# Substitutions in a nanobody designed against a Roseivirga bleomycin resistance protein

The target is a bleomycin resistance protein from Roseivirga, or possibly one domain of it. The site lies mostly on β-strands, with some neighbouring loops, and mixes aromatic, aliphatic and charged side chains. All structures and binding outcomes here came from prediction, and none was measured.

Target sequence: MTNAKTFSHCSPIFPVPDVQETIDWYVANLGFQVDFKWEEPATYAVMSRDEIKIHFSQRDDDFTPSAVHTALYIFTYDVDNVFEEFKAKGIVTKGPETYDYGMRDFDLTDLNGFRLTFGQSVNH

Starting nanobody (VHH): QVQLQESGGGLVQAGGSLRLSCAASGIIGIILLMAWYRQTPGKQRERIAIIFLAGNTRYVDSVKGRFTISRDDAKNTMYLQMNSLIPEDTAVYYCNLVTDGDDDFSEFWGRGTQVTVSS

Computed backbone of the complex, before any changes:
């Protein structure tokens, strides 16, 4: 019938203990920008870098993200360059690994305990 | 065009309950948050309850345990259940929502509904 795409992108939503603190950390460490924030200090934020958009909403206490599960996988065009950027910020220690499945990636943990993974499809 | 219609206000005796509704129509984009504010004459509008897209809520201390905000996405409607009302809750109550139309953020307000709590 039609070849038109019907999905365009996604925006994960992370409830966090302190939205303003999360904004500051993502700007300083991951190079995100603030596209929108609500209230001062903020209780909701929309942040982006390139095509990646993340929402943060203020959470009541008593939740901690899983330390063992990746919360978000971000594909990148140049995972080694991204790693060097984050290494210069002091937020990563283990460099990217290349797997037989054709992916090269690394992870980090944000200020709130969310595990983020950055990966690149290697040439075939 | 976005329209917000509050309902459910009125006169109630102290100790009583009211349920405010805010029906939204004409929404373009996703609703990031919905909130209830209230205002008494001569004072600034105060945000008393907020519910975010992910479902988490926040309340000011003066209403915690007595008021409950909720949303019904099937009806595009937000509610404020107000229990154990006291005369200090007398105010005009406004609904508010914020939308994101893919980096097009907009804020909307209702016209308000009067709540009067008699002793």
């Amino acid at each position: 019938m039609t070849n038109a795409k019907t999905f365009s992108h996604c925006s994960p939503i992370f409830p966090v203990p302190d939205v303003q603190e999360t904004i500051d950390w993502y700007v300083a460490n991951l190079g995100f920008q603030v596209d929108f924030k609500w209230e001062e200090p903020a209780t909701y934020a929309v942040m982006s870098r390139d095509e990646i958009k993340i929402h943060f909403s203020q959470r009541d206490d008593d939740f901690t993200p899983s330390a063992v599960h990746t919360a978000l996988y971000i594909f990148t065009y140049d995972v080694d360059n991204v790693f060097e950027e984050f290494k210069a910020k002091g937020i990563v220690t283990k460099g990217p690994e290349t797997y037989d499945y054709g992916m090269r990636d690394f992870d980090l943990t944000d200020l709130n305990g969310f595990r983020l993974t950055f990966g690149q499809s290697v040439n075939h | 065009q976005v329209q917000l219609q509050e309902s459910g206000g009125g006169l109630v005796q102290a100790g009583g309950s009211l349920r405010l509704s805010c029906a939204a129509s004409g929404i373009i984009g996703i609703i990031l948050l919905m909130a209830w504010y209230r205002q008494t004459p001569g004072k600034q509008r105060e945000r008393i309850a907020i519910i975010f897209l992910a479902g988490n809520t926040r309340y000011v201390d003066s209403v915690k345990g007595r008021f409950t905000i909720s949303r019904d996405d099937a009806k595009n409607t937000m509610y404020l259940q107000m229990n154990s009302l006291i005369p200090e809750d007398t105010a005009v109550y406004y609904c508010n929502l914020v939308t994101d139309g893919d980096d097009d953020f907009s804020e909307f307000w209702g016209r308000g509904t009067q709540v009067t709590v008699s002793s």

Numbering runs sequentially along each chain, without an antibody scheme. Every substitution was in the nanobody, and each step was built on and compared with the current lead, initially the starting design.

## Step 1: Leu32→Pro, Asp102→Glu and Phe105→Tyr

Leu32 in CDR1 rested against the target's Phe36 and Tyr44. In CDR3, Asp102 grazed target His9, while Phe105 lay against target Asp35, Phe36 and Val46. With all three replaced, the modelled interface deteriorated, and the starting design stayed.

The variant could not be placed reliably on the target. Proline restricts the backbone and has less reach than leucine, making it a plausible cause, but this step could not separate the substitutions.

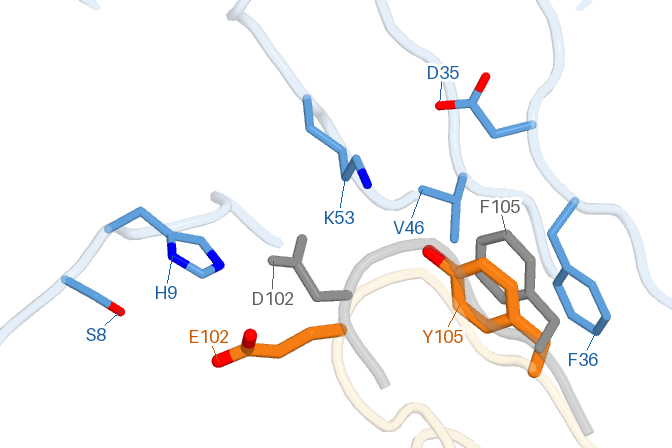
Phe105→Tyr and Asp102→Glu near target His9, Asp35, Phe36 and Val46, with old side chains in gray, new ones in orange and target residues in blue. Dashes in these pictures mark polar contacts in a single prediction; the description keeps to bonds found in a majority of the models.

## Step 2: Phe105→Tyr

This time only Phe105, the ring against target Asp35, Phe36 and Val46, was changed. The modelled interaction got stronger, and the variant became the current lead.

Tyr105 touched the same residues, so the contacts did not explain the gain. A ring with a hydroxyl may suit a patch that is partly greasy and partly polar. The result also pointed to the other two substitutions as the trouble in step 1.

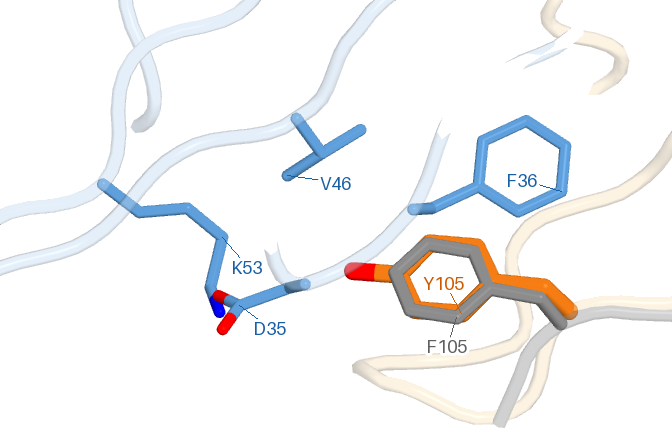
Phe105→Tyr beside target Asp35, Phe36, Val46 and Lys53.

## Step 3: Leu32→Tyr, Phe52→Tyr and Thr57→Arg

Leu32 sat against target Phe36 and Tyr44. In CDR2, Phe52 covered target Thr43, Tyr44, Ser57 and Gln58, and Thr57 had no consistent partner. The modelled interface deteriorated sharply, so all three substitutions were dropped.

No dependable binding geometry emerged. Each replacement was larger than the original, so crowding was possible, though no single one could be blamed.

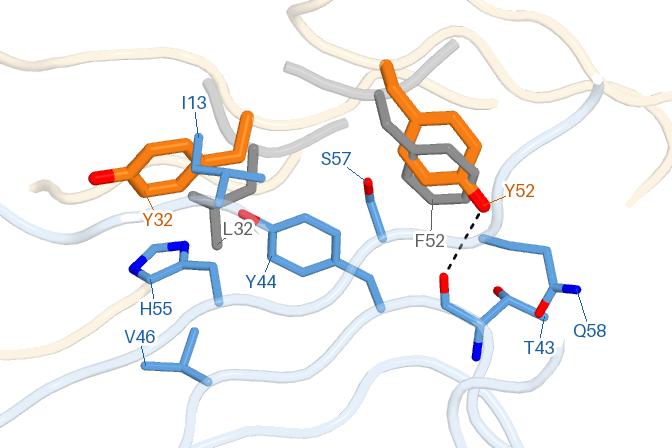
Phe52→Tyr and Leu32→Tyr, with target residues including Thr43, Tyr44, Val46 and Gln58.

## Step 4: Leu32→Phe

Leu32, next to the rings of target Phe36 and Tyr44, was exchanged for an aromatic residue on its own. The modelled interaction became much weaker, and leucine was retained.

Again the prediction settled on no clear arrangement. Phenylalanine is still hydrophobic, so shape was the likelier problem. With proline and tyrosine also appearing only in poorer variants, this spot seemed to fit leucine closely.

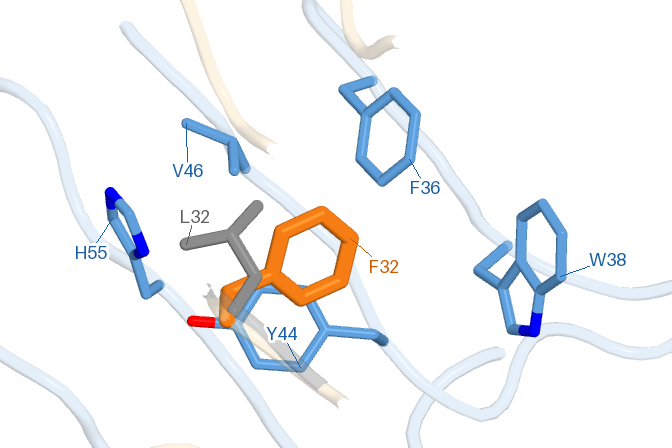
Leu32→Phe laid onto the earlier design's pose, near target Phe36, Trp38, Tyr44, Val46 and His55.

## Step 5: Ala54→Met

Ala54 in CDR2 made only glancing contact with target Ile13, Pro15 and Ser57. Methionine there left the modelled interaction far weaker and was not kept.

The complex was too uncertain to yield contacts. A hydrophobic residue looked reasonable beside isoleucine and proline, but methionine's long, unbranched chain may have fitted badly in this version of the loop.

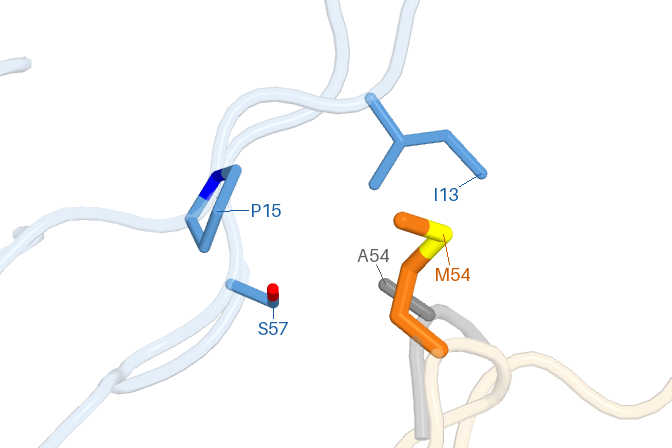
Ala54→Met beside target Ile13, Pro15 and Ser57.

## Step 6: Asp103→Ile

Asp103 in CDR3 formed a salt bridge with target Lys53, but also sat near the like charge of target Asp35. The modelled interface deteriorated with isoleucine, and aspartate stayed.

This variant also lacked a trustworthy pose. Isoleucine can neither repel an acid nor pair with lysine, so the salt bridge was probably worth more than the repulsion cost.

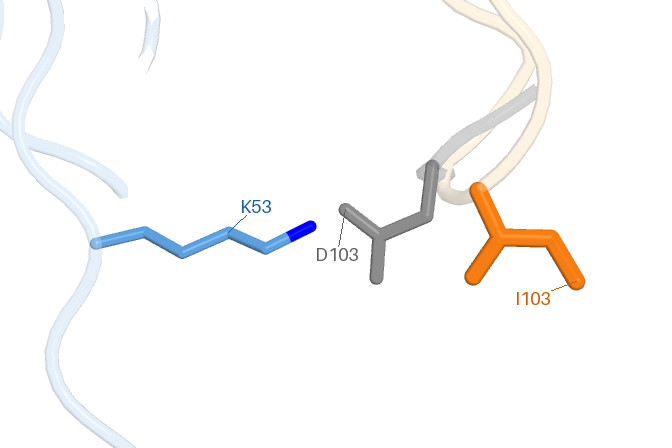
Asp103→Ile beside target Lys53.

## Step 7: Arg58→Gly

In the current lead, Arg58 of CDR2 leaned on target Gln58 and Asp60 and formed a salt bridge with the latter. Removing its side chain left the modelled interface essentially unchanged, and the lead was not replaced.

Gly58 only brushed Asp60. Elsewhere, nanobody Asp102 gained a hydrogen bond to target His9, and Leu32 lost contact with target Phe36. The salt bridge appeared dispensable, perhaps because water competes well for such charges.

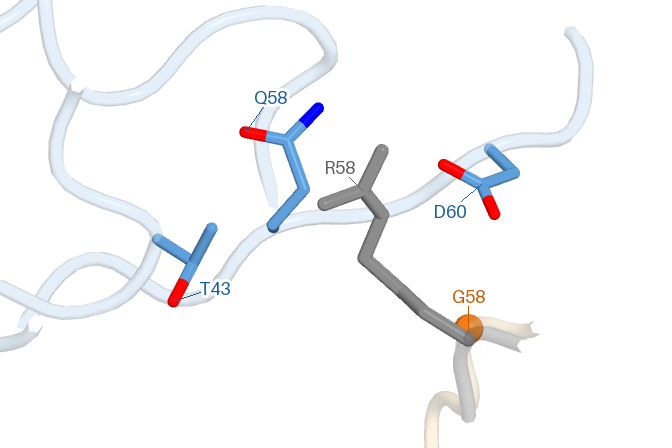
Arg58→Gly near target Thr43, Gln58 and Asp60.

## Step 8: Phe52→Tyr, Ala54→Leu and Glu107→Ala

Phe52 lay across target Thr43, Tyr44, Ser57 and Gln58, and Ala54 just reached target Ile13, Pro15 and Ser57. Glu107 in CDR3 rested on target Trp38. Together the substitutions improved the modelled interface, and all three entered the current lead.

Tyr52 hydrogen-bonded to Thr43 while contacting it and Tyr44. Leu54 settled against Ile13 and Pro15, and Ala107 still met Trp38. Nanobody Asp102 gained a hydrogen bond to target His9. Some contacts went: Leu33 with target Tyr44, Arg58's packing with target Asp60, and Asn56's hydrogen bond to target Ser57.

The new hydrogen bonds, fuller hydrophobic packing and loss of a charge beside tryptophan could each have helped. Leucine's acceptance suggested that methionine's problem had been shape or context rather than size alone.

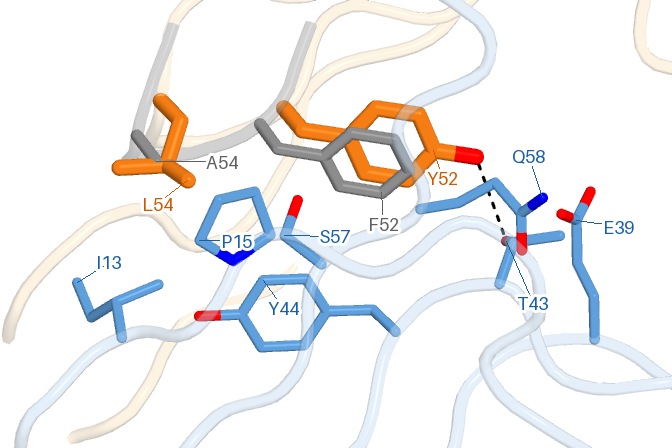
Phe52→Tyr and Ala54→Leu, with target residues including Ile13, Pro15, Thr43 and Tyr44.

## Step 9: Asp102→His

Asp102 now held a hydrogen bond to target His9. With histidine, the modelled interaction was about as strong as before, so aspartate remained.

His102 bonded to target Ser8 instead, while nanobody Asp103 took up a hydrogen bond to His9, lay closer against target Lys53 and escaped the repulsion from target Asp35. Arg58 also regained packing with target Asp60. The CDR3 contacts seemed able to trade partners with little net effect.

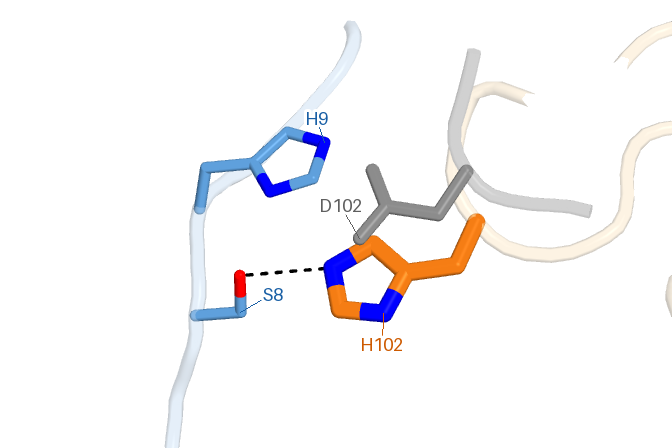
Asp102→His near target Ser8 and His9.

## Step 10: Ile50→Phe

Ile50 in CDR2 had only marginal contact with target Trp38. Phenylalanine made the modelled interface deteriorate badly and was discarded.

The ring came no more firmly into contact with Trp38, and nanobody Tyr37 even gained a hydrogen bond to target Glu39. The contacts did not account for the loss, although the extra bulk may have strained the nanobody's own packing.

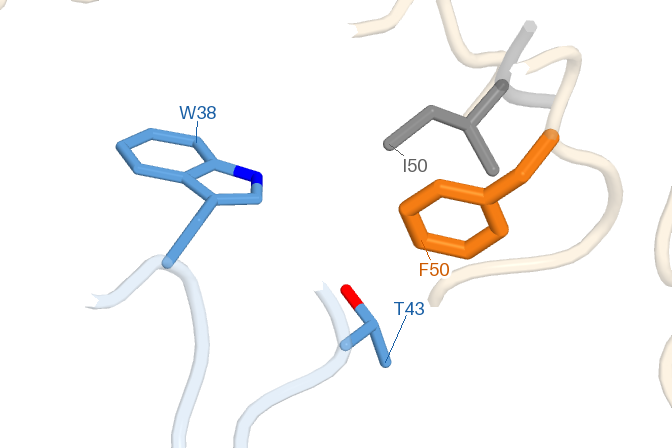
Ile50→Phe near target Trp38 and Thr43.

## Step 11: Leu53→Ile and Asn56→Ser

In CDR2, Leu53 touched target Ile13, and Asn56 hydrogen-bonded to the backbone of target Gln58. This pair strengthened the modelled interaction and was carried forward as the current lead.

Ile53 reached target Tyr44 as well as Ile13, and Ser56 preserved the backbone bond with a shorter side chain. Nanobody Tyr52 shifted its packing from Tyr44 to Gln58. The loop may have seated more snugly, though neither substitution was tested alone.

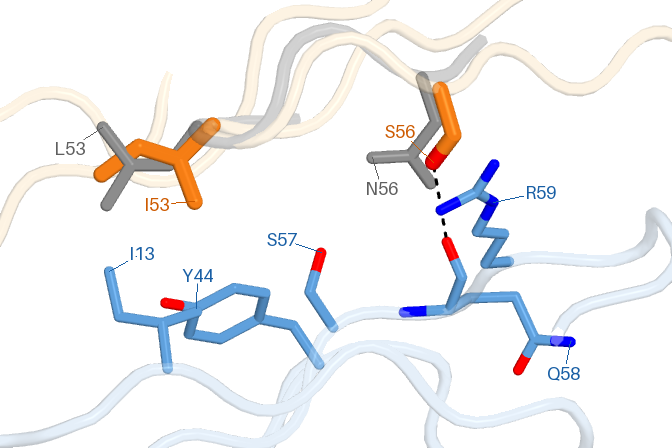
Leu53→Ile and Asn56→Ser near target Ile13, Tyr44, Ser57, Gln58 and Arg59.

## Step 12: Ser56→Thr and Asn96→Phe

Ser56 supplied the hydrogen bond to target Gln58's backbone, and Asn96 in CDR3 by now only skimmed target Trp38. The modelled interaction got much weaker, so neither substitution survived.

Thr56 kept the bond and added contact with target Gln58 and Arg59, Phe96 pressed against Trp38, and Tyr52 regained target Tyr44. These added contacts did not explain the outcome. Either larger side chain might have introduced strain.

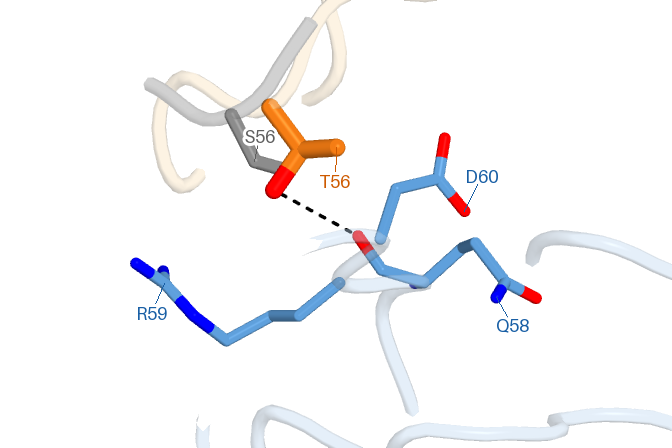
Ser56→Thr beside target Gln58, Arg59 and Asp60.

## Step 13: Leu33→Arg and Leu54→Pro

Leu33 in CDR1 lay against target Trp38, and Leu54 against target Ile13, Pro15 and Ser57. A large deterioration of the modelled interface followed, and both leucines stayed.

No reliable placement was found. Arginine may have put a charge into a hydrophobic contact, proline may have distorted CDR2, or both.

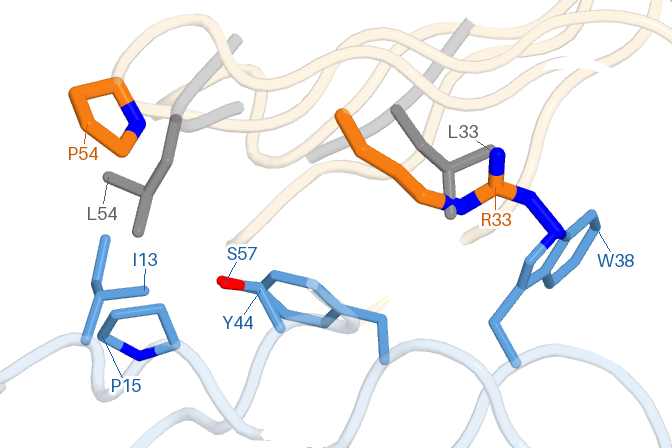
Leu54→Pro and Leu33→Arg, with target Ile13, Pro15, Trp38, Tyr44 and Ser57.

## Step 14: Arg58→Asn and Asp102→Glu

Arg58 contacted target Gln58 and was salt-bridged to target Asp60, while Asp102 hydrogen-bonded to target His9. The modelled interface held roughly steady, and the current lead stood.

Asn58 had no lasting partner, and Glu102 rested on His9 without the hydrogen bond. Nanobody Ser56 and the backbone of Thr57 engaged Asp60, possibly compensating. Glutamate's tolerance here made Pro32 the stronger suspect in step 1.

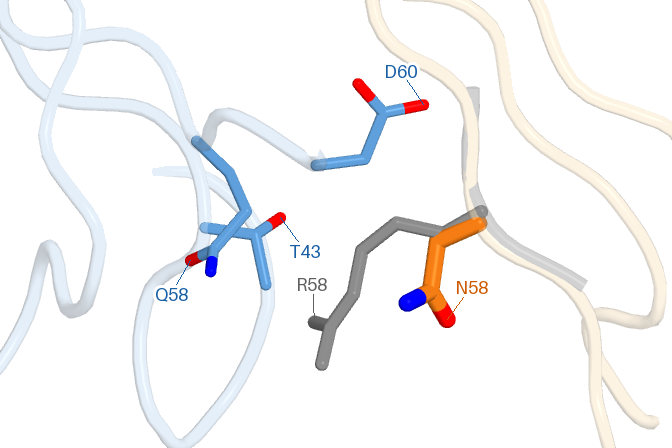
Arg58→Asn near target Thr43, Gln58 and Asp60.

## Step 15: Arg58→Asn, Asp102→Gly and Ala107→Glu

Arg58 was again taken from target Gln58 and Asp60, and Asp102 from target His9. Ala107, against target Trp38, reverted to glutamate. The modelled interaction got weaker, and the set was rejected.

Neither Asn58 nor Gly102 held a steady contact, while Glu107 lay on Trp38. Nanobody Ser56 and Thr57 again engaged Asp60. Since Asn58 was also present in the neutral step 14, the likelier causes were a looser CDR3 without its His9 contact, or the charge restored beside tryptophan.

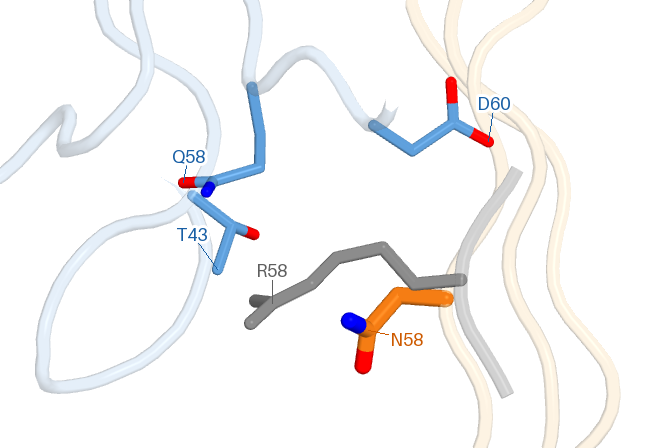
Arg58→Asn shown with target Thr43, Gln58 and Asp60.

## Step 16: Ile30→Leu and Arg58→Leu

Ile30 in CDR1 had no regular target contact, and Arg58 still met target Gln58 and paired with target Asp60. The modelled interface improved, making this variant the current lead.

Leu30 likewise stayed clear of the target. Leu58 gave up the salt bridge but kept contact with Gln58, and Tyr52 recovered target Tyr44. Leucine may have supplied packing that glycine and asparagine could not, although an indirect effect of Leu30 remained possible.

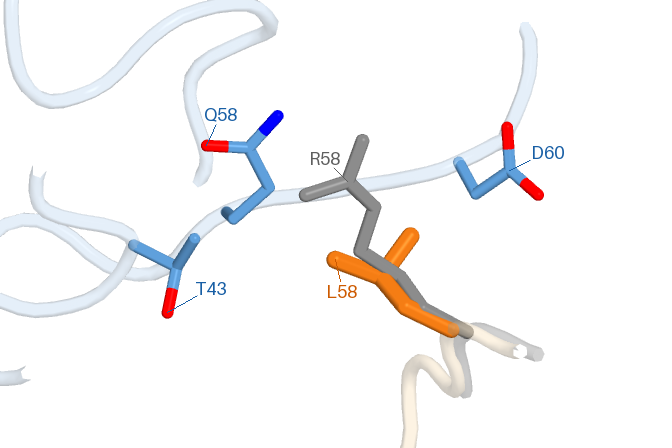
Arg58→Leu beside target Thr43, Gln58 and Asp60.

## The resulting design

The step 16 variant was the best overall, with a confidently modelled interface and a predicted interaction far stronger than the starting design's. It carried Ile30→Leu, Phe52→Tyr, Leu53→Ile, Ala54→Leu, Asn56→Ser, Arg58→Leu, Phe105→Tyr and Glu107→Ala.

Final sequence: QVQLQESGGGLVQAGGSLRLSCAASGIIGLILLMAWYRQTPGKQRERIAIIYILGSTLYVDSVKGRFTISRDDAKNTMYLQMNSLIPEDTAVYYCNLVTDGDDDYSAFWGRGTQVTVSS

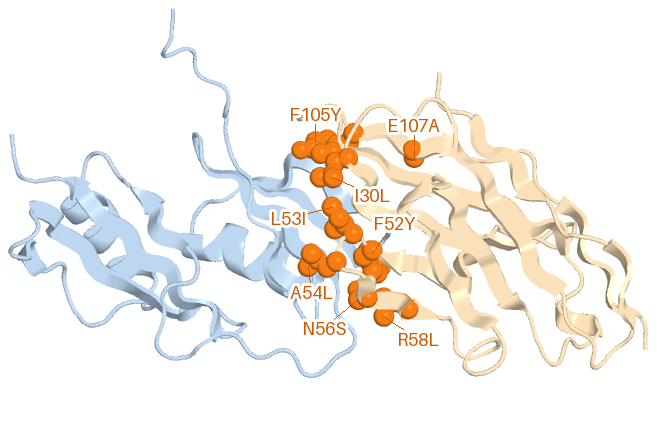
The whole final complex, with the target in pale blue, the nanobody in pale orange and side chains that differ from the start as orange spheres.

## What this target wants from a binder

The predictions favored compact aliphatic side chains against the target's aromatic patch of Phe36, Trp38 and Tyr44, supplied by nanobody Leu32, Leu33, Val98 and Ala107. Branched hydrophobic residues also suited CDR2, with Ile53 and Leu54 covering target Ile13 and Pro15, and Leu58 against target Gln58.

Tyrosine was favored at mixed polar and nonpolar surfaces: at nanobody position 105 over target Asp35, Phe36 and Val46, and at 52 beside target Thr43. Among the retained substitutions, only Tyr105 was shown to help by itself.

The polar contact best supported by the predictions was nanobody Asp103 with target Lys53. Ser56 bonded to target Gln58's backbone, and framework Arg47 paired with target Glu39, though that pair was never tested. Position 102 accepted several polar residues, and the salt bridge to target Asp60 was expendable.

The predictions argued against phenylalanine at nanobody positions 32 and 50, methionine at 54 and isoleucine at 103. More tentatively, since they came in combinations, they disfavored proline at 32 or 54, tyrosine at 32, arginine at 33, added bulk at 56 or 96, and glycine at 102 together with glutamate at 107.